Q: The target is a MIP18 family-like domain-containing protein from Hymenobacteraceae.

Target sequence: METPAPDRTQEVYDVLKYIIDPEIGVNIVDLGLVYDVTITDQEIHVEMTLTTPGCPMSNTITMATEQILLRKFPHRQVTVELVWTPAWTPERISAEGLEQL

Starting binder sequence: SLGSPEAKALAAEALEMLEGALRTAREKGVADEKGFRMFLRIIAQLADPAEIVGNFSREQVERVIREMPSPEVARMLRELWEAQ

Predicted structure:
């Protein structure tokens, strides 16, 4: 079983930067919401969280994530999994994300 | 709800979030007020920020200002704390 090539995984992260958390106004990668990405020839699996549990925008963000990946990688099954452990903290935000505020 | 352990717990969580956001901004070389704005957007998802911050004690407010000195953050935090 091979480790995914870095450029394939990075390509997924680059696409995910188009997804904006509407409450914060910063993309989900710069917010540190994306915990893990796995990509194979058949599927993409994204593990992500939100800044606040029970956020009403959770379905909007996860659906947007799924749809952009289906569009950009059309022959793969896409799974977006919301996780709550470890809990998100502000230390996960990139400098680039903070500069946008 | 009214004078409840829930209100105290929310204020304590918010205080931790504030300290984390300010520390993160400082550590990443970003202006301190951007850390404060991040904090505000996060807690607004839970309740009115003035209500949440208004439950900070004077000692808690002054500790944040002393430990993370920033004239801009101090002004914004005090204004929000005094808004009731």
């Amino acid at each position: 079983m091979e480790t995914p090539a870095p450029d394939r995984t990075q390509e997924v992260y680059d696409v995910l930067k188009y997804i904006i958390d509407p409450e914060i106004g910063v993309n989900i990668v710069d917010l540190g919401l994306v915990y893990d990405v796995t990509i194979t020839d058949q599927e993409i699996h994204v593990e992500m969280t939100l800044t606040t549990p029970g956020c009403p925008m959770s379905n909007t963000i996860t659906m947007a994530t799924e749809q952009i990946l289906l569009r950009k990688f059309p022959h793969r099954q896409v799974t977006v999994e919301l996780v709550w452990t470890p809990a998100w903290t502000p230390e996960r935000i990139s400098a680039e994300g903070l500069e946008q505020l | 709800s009214l004078g409840s352990p829930e209100a105290k717990a929310l204020a304590a969580e918010a205080l931790e979030m504030l300290e984390g956001a300010l520390r993160t901004a400082r550590e990443k070389g970003v202006a301190d007020e951007k850390g404060f704005r991040m904090f505000l957007r996060i807690i607004a998802q839970l309740a009115d920020p003035a209500e949440i911050v208004g439950n900070f004690s004077r000692e808690q407010v002054e500790r944040v200002i002393r430990e993370m000195p920033s004239p801009e953050v101090a002004r914004m935090l005090r204004e929000l704390w005094e808004a009731q």

A: Every structure and binding outcome here is predicted rather than measured.

Q: What does the replacement K28F do in the binder's first helix?

A: K28 lies against target I93, S94 and A95 and hydrogen-bonds to the I93 backbone. Phenylalanine is predicted to be very harmful, so the starting design remains the current lead. The candidate has no reliable binding mode, possibly because a rigid ring cannot supply lysine's hydrogen bond.

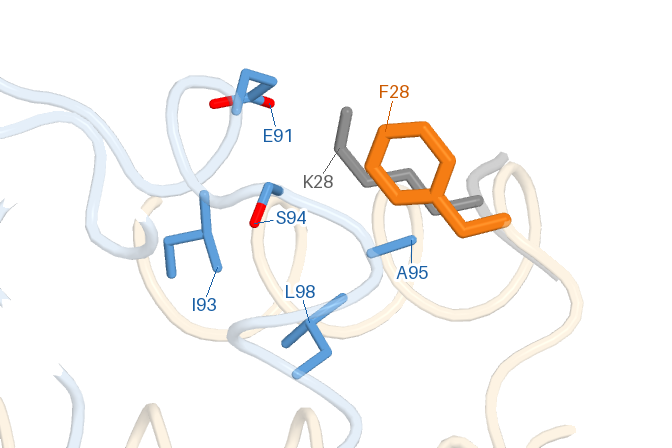
Binder K28F, with the old side chain gray, the new one orange, and target E91, I93, S94, A95 and L98 blue. Here and below, any dashes link polar atoms that lie close in one sampled model; the text counts only contacts that most of the models share.

Q: What about A25W, in the same helix?

A: A25 only grazes target L98. Tryptophan is expected to reduce affinity sharply and is dropped. The binder can no longer be placed with confidence, which suggests too little room here for so large a side chain.

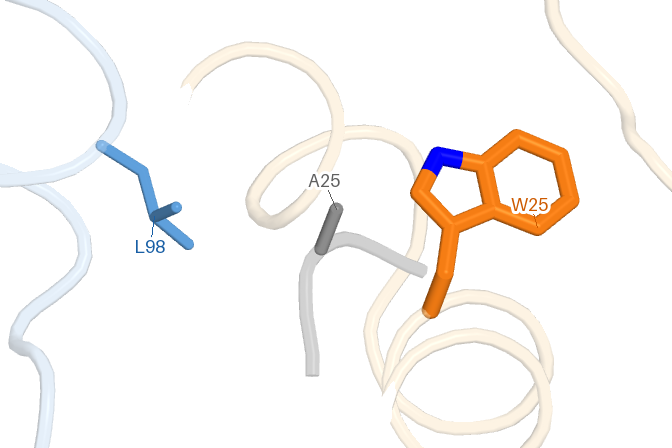
Binder A25W, overlaid on the earlier pose, near target L98.

Q: How does K34Y fare in the binder's second helix?

A: K34 touches target E99 and L101 and hydrogen-bonds to their backbones. Tyrosine is predicted to be severely damaging, and the lead is unchanged. No dependable complex emerges, perhaps because the ring cannot reach the backbone as lysine's flexible chain does.

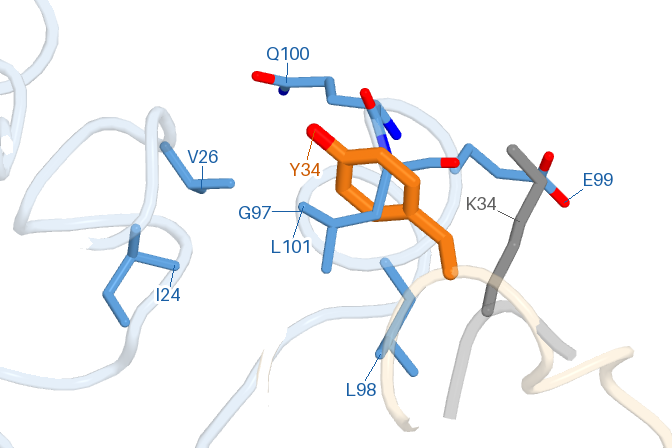
Binder K34Y, overlaid on the earlier pose, with target residues including L98, E99 and L101.

Q: And R41K, further along that helix?

A: R41 rests against target I24 and L101, with a hydrogen bond to the I24 backbone. Lysine is predicted to be helpful, and this candidate becomes the current lead. K41 keeps the same neighbours but loses the hydrogen bond. A slimmer side chain may sit more easily beside these nonpolar residues, though the contacts alone do not explain the gain.

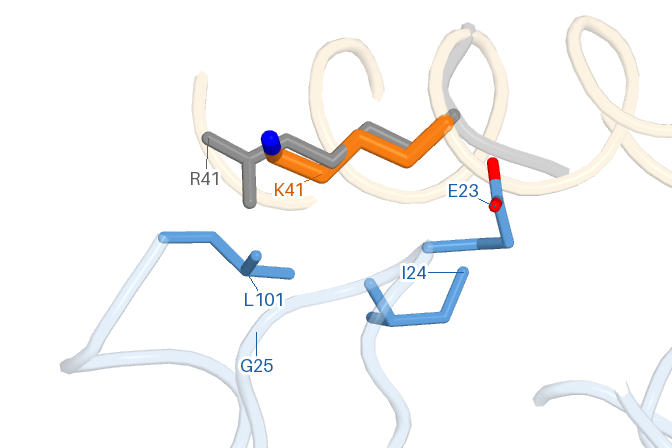
Binder R41K beside target E23, I24, G25 and L101.

Q: With K41 in place, what happens with L2P?

A: L2 sits in a loop at the binder's N-terminus, with no lasting contact with the target. Proline is predicted to be very harmful and is not kept. The binding mode becomes uncertain. Proline restricts the backbone, but nothing at the interface accounts for this result.

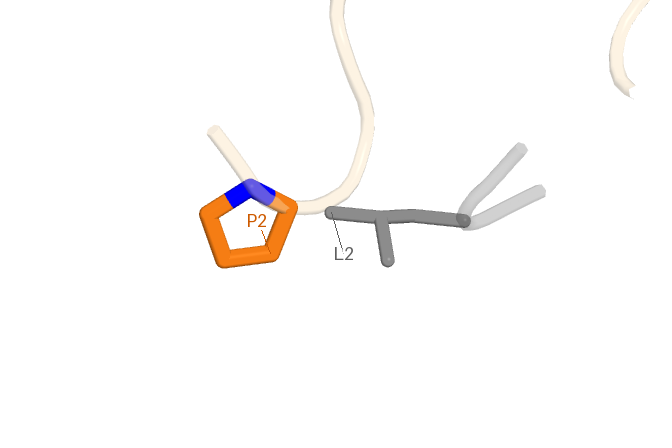
Binder L2P, overlaid on the earlier pose, with no target residue near enough to draw.

Q: What does G20A do in the binder's first helix?

A: G20 makes only glancing contact with target P90. Alanine is expected to enhance affinity, so it joins K41 in the current lead. Its methyl group settles against the P90 ring, which probably adds nonpolar packing. Alanine also favors a helix more than glycine does.

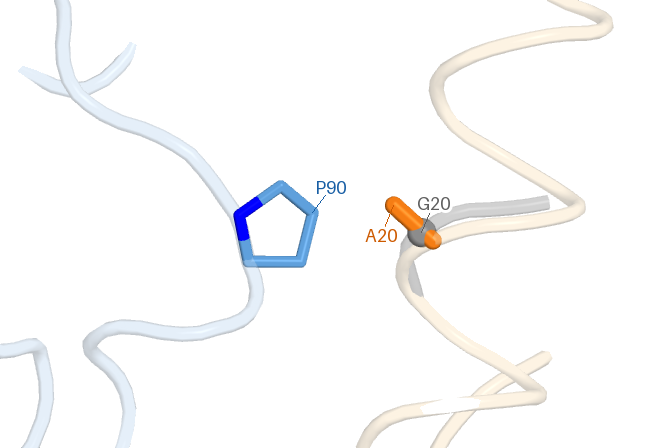
Binder G20A beside target P90.

Q: What about R37K, in the second helix?

A: In the current lead, binder R37 leans on target L101. Lysine is predicted to be highly damaging, so arginine stays. The candidate finds no convincing position on the target. Since the positive charge is preserved, arginine's reach or its broad, flat tip may be what counts.

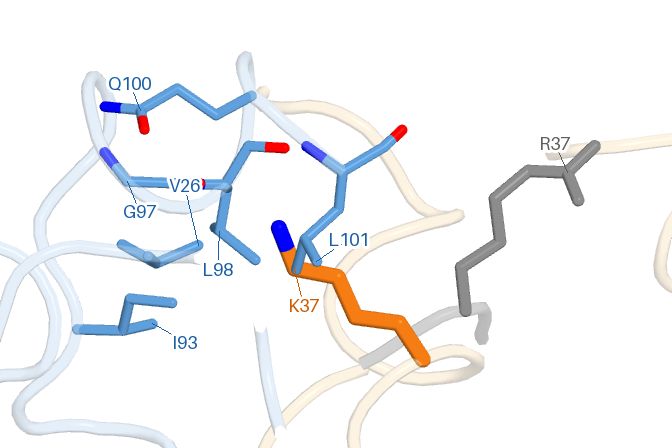
Binder R37K, overlaid on the earlier pose, with target residues including L98, Q100 and L101.

Q: How does Q45K turn out, in the same binder helix?

A: Q45 contacts target E23 and hydrogen-bonds to target T51. The replacement is expected to reduce affinity greatly and is set aside. No trustworthy arrangement is found, even though lysine could in principle pair with acidic E23. The site may depend on the neutral amide's bond to T51.

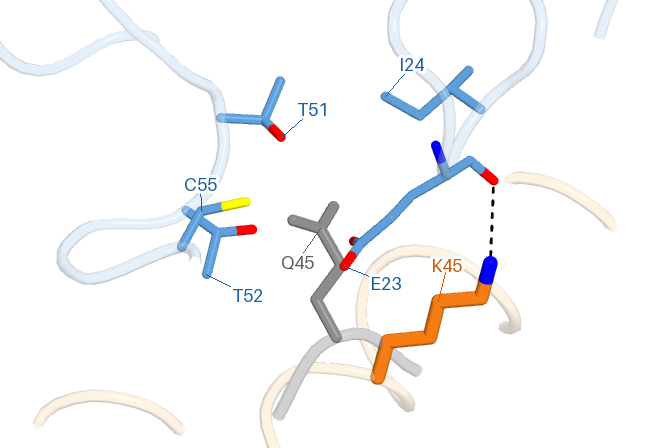
Binder Q45K among target E23, I24, T51, T52 and C55.

Q: And M38W, also in the binder's second helix?

A: M38 nestles among target P90, I93, L98 and L101. Tryptophan is predicted to be very harmful, leaving the lead as it is. The modelled complex is too uncertain to give new contacts. Flexible methionine probably adapts to this hydrophobic patch in a way that bulky, rigid tryptophan cannot.

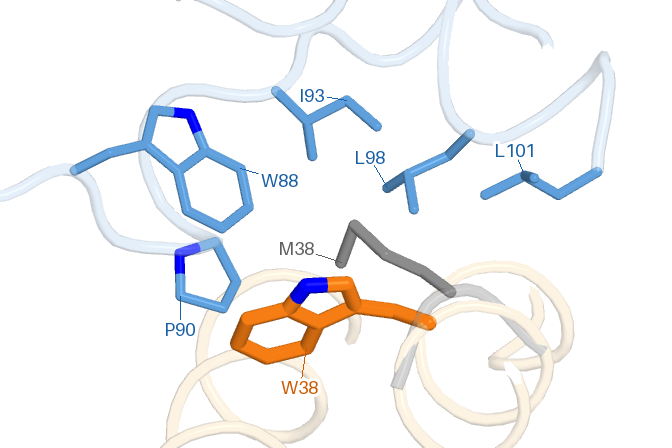
Binder M38W, overlaid on the earlier pose, among target W88, P90, I93, L98 and L101.

Q: Back in the binder's first helix, what does R23Y do?

A: R23 forms a salt bridge with target E91. Tyrosine is predicted to be severely damaging and is not adopted. The binder's placement becomes doubtful, plausibly because an uncharged ring cannot replace the attraction to glutamate.

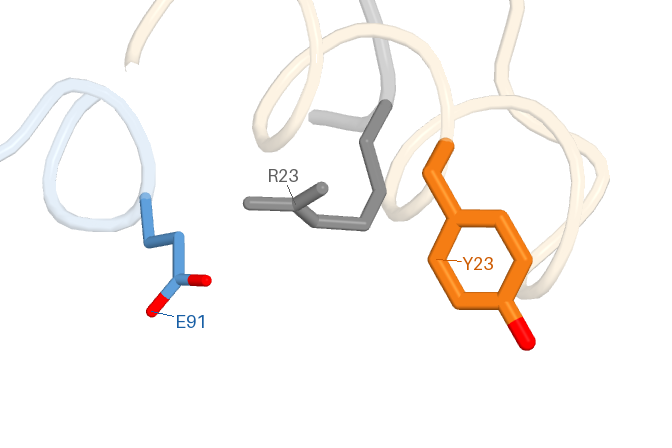
Binder R23Y, overlaid on the earlier pose, near target E91.

Q: What happens with K34F in the second helix?

A: Binder K34 now touches target L98, E99 and L101, hydrogen-bonding to the backbones of E99 and L101. Phenylalanine is expected to reduce affinity steeply, so lysine stays. The ring meets the same residues but makes no hydrogen bonds. Together with the tyrosine result, this suggests that lysine's charged tip matters more than covering the surface.

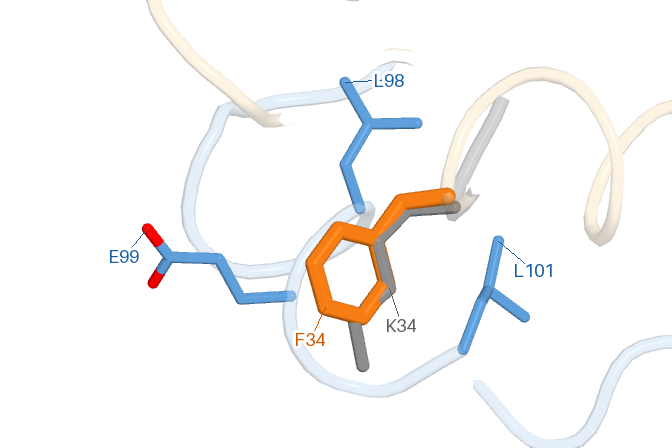
Binder K34F beside target L98, E99 and L101.

Q: And R37E, a turn further on?

A: Binder R37 still lies against target L101. Glutamate is predicted to be very harmful and is discarded. It scarcely reaches L101, and other contacts go too: binder T24 and K34 lose their hydrogen bonds to the backbones of target E91 and E99, respectively, and binder M38 leaves target P90. As with lysine, a shorter side chain may fail to hold this region in place, and reversing the charge could add to the cost.

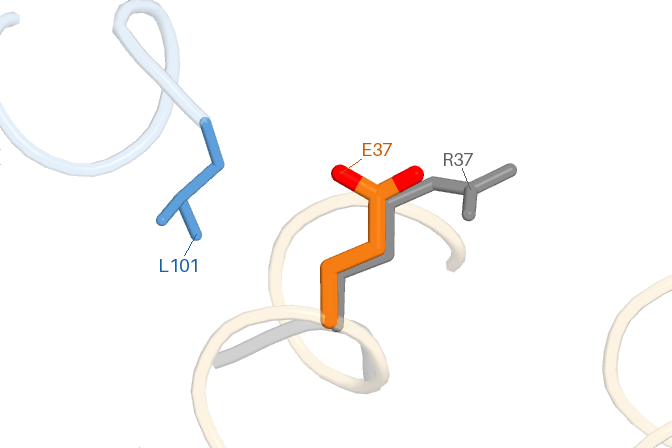
Binder R37E near target L101.

Q: How does A21L fare in the binder's first helix?

A: A21 sits against target P90. Leucine is predicted to be advantageous and enters the current lead alongside A20 and K41. L21 still touches P90, while binder M38 trades P90 for target I24 and L31. Binder T24 loses its contact and hydrogen bond with target E91. The larger side chain may improve the surrounding hydrophobic fit enough to outweigh that loss.

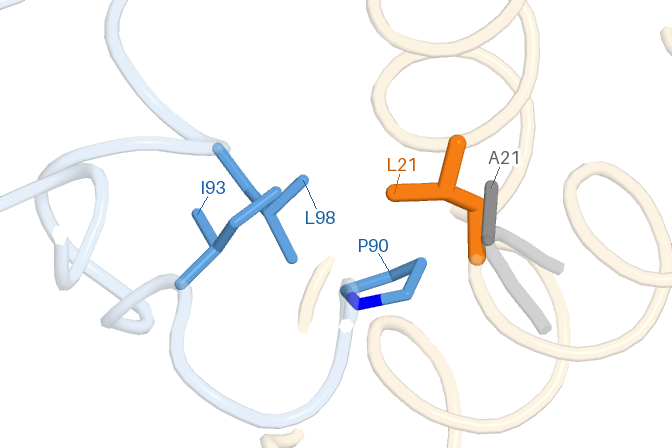
Binder A21L with target P90, I93 and L98.

Q: On that lead, what does K34L do?

A: Here binder K34 contacts target L98, E99 and L101 and hydrogen-bonds to the E99 backbone. Leucine is predicted to be harmful and is not carried forward. It keeps L98 and L101 but loses E99, and binder R37 stops resting on target L101. Nonpolar contact alone again seems a poor substitute for lysine's amino group.

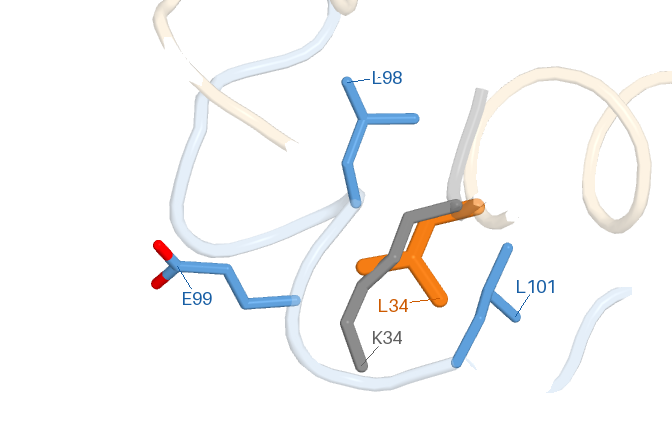
Binder K34L beside target L98, E99 and L101.

Q: What about K34W?

A: The lysine starts with those same contacts, including its bond to the target E99 backbone. Tryptophan is expected to reduce affinity markedly, and the lead stands. W34 covers target L98, E99 and L101 without that bond. Binder K28 and R37 also lose hydrogen bonds to the backbones of target I93 and L101, respectively, so the ring's bulk may displace its neighbours.

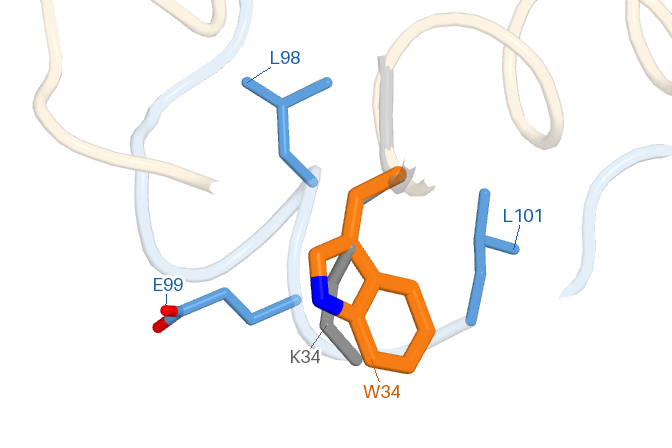
Binder K34W beside target L98, E99 and L101.

Q: What does I42T do in the binder's second helix?

A: I42 presses against target W88. Threonine is predicted to be damaging, so isoleucine is retained. T42 loses W88 and merely brushes target T52, while binder M38 gains target W88 at the expense of L98. A smaller, more polar side chain probably covers the tryptophan ring less well.

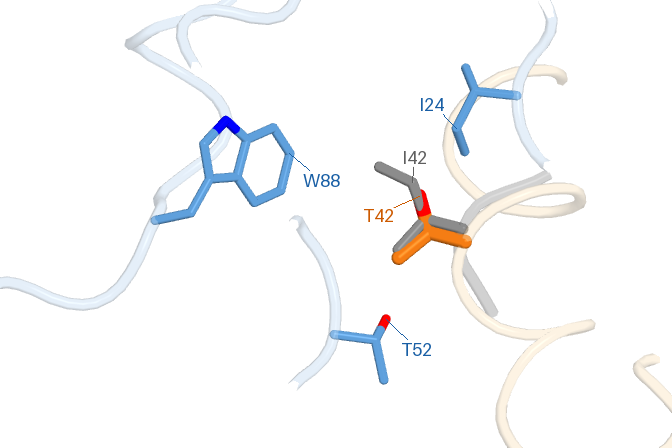
Binder I42T with target I24, T52 and W88.

Q: And A20Y, in the first helix?

A: Binder A20 rests on target P90. Tyrosine is predicted to be very harmful, and alanine stays. Y20 touches target T89, P90 and E91 and hydrogen-bonds to E91, so the contacts do not explain the loss. Given that alanine also outperforms glycine, the position may suit a methyl group but hold a ring only with strain.

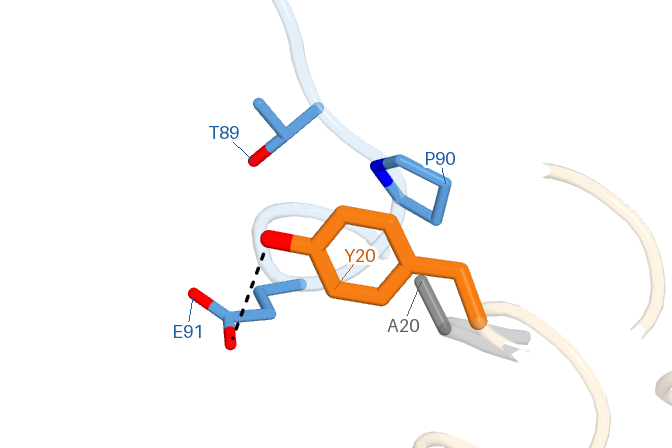
Binder A20Y beside target T89, P90 and E91.

Q: Which design comes out best overall?

A: The candidate carrying G20A, A21L and R41K does. Together, these replacements are expected to enhance affinity greatly over the starting design, and the interface is predicted with confidence.

Its sequence: SLGSPEAKALAAEALEMLEALLRTAREKGVADEKGFRMFLKIIAQLADPAEIVGNFSREQVERVIREMPSPEVARMLRELWEAQ

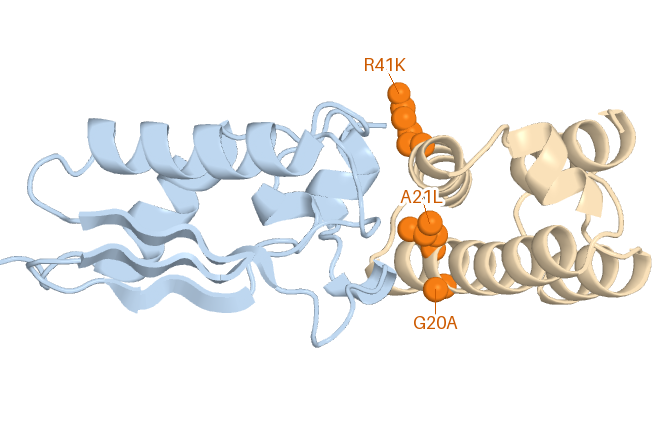
The whole final complex, with the target pale blue, the binder pale orange, and the side chains changed by G20A, A21L and R41K as orange spheres.

Q: What does this target want from a binder?

A: The predictions favor a closely fitted nonpolar centre. On the binder's first helix, M17, a small A20 and a larger L21 gather around target P90. On the second, flexible M38 reaches target I24, L31, I93, L98 and L101, hydrophobic I42 covers target W88, and L46 meets target T52.

Around that centre, they favor long polar side chains on the binder: R23 to pair with target E91, Q45 to hydrogen-bond to target T51, and K28, K34 and R37 to bond to the target backbone at I93, E99 and L101, respectively. Lysine and arginine are not interchangeable, since arginine is preferred at binder position 37 and lysine at 41.

They disfavor aromatic rings at binder positions 20, 23, 25, 28, 34 and 38, along with leucine at 34, glutamate at 37, threonine at 42, lysine at 45 and proline at 2. What they favor instead is modest added nonpolar bulk near target P90, with the long hydrogen-bonding side chains at binder positions 23, 28, 34, 37 and 45 left in place.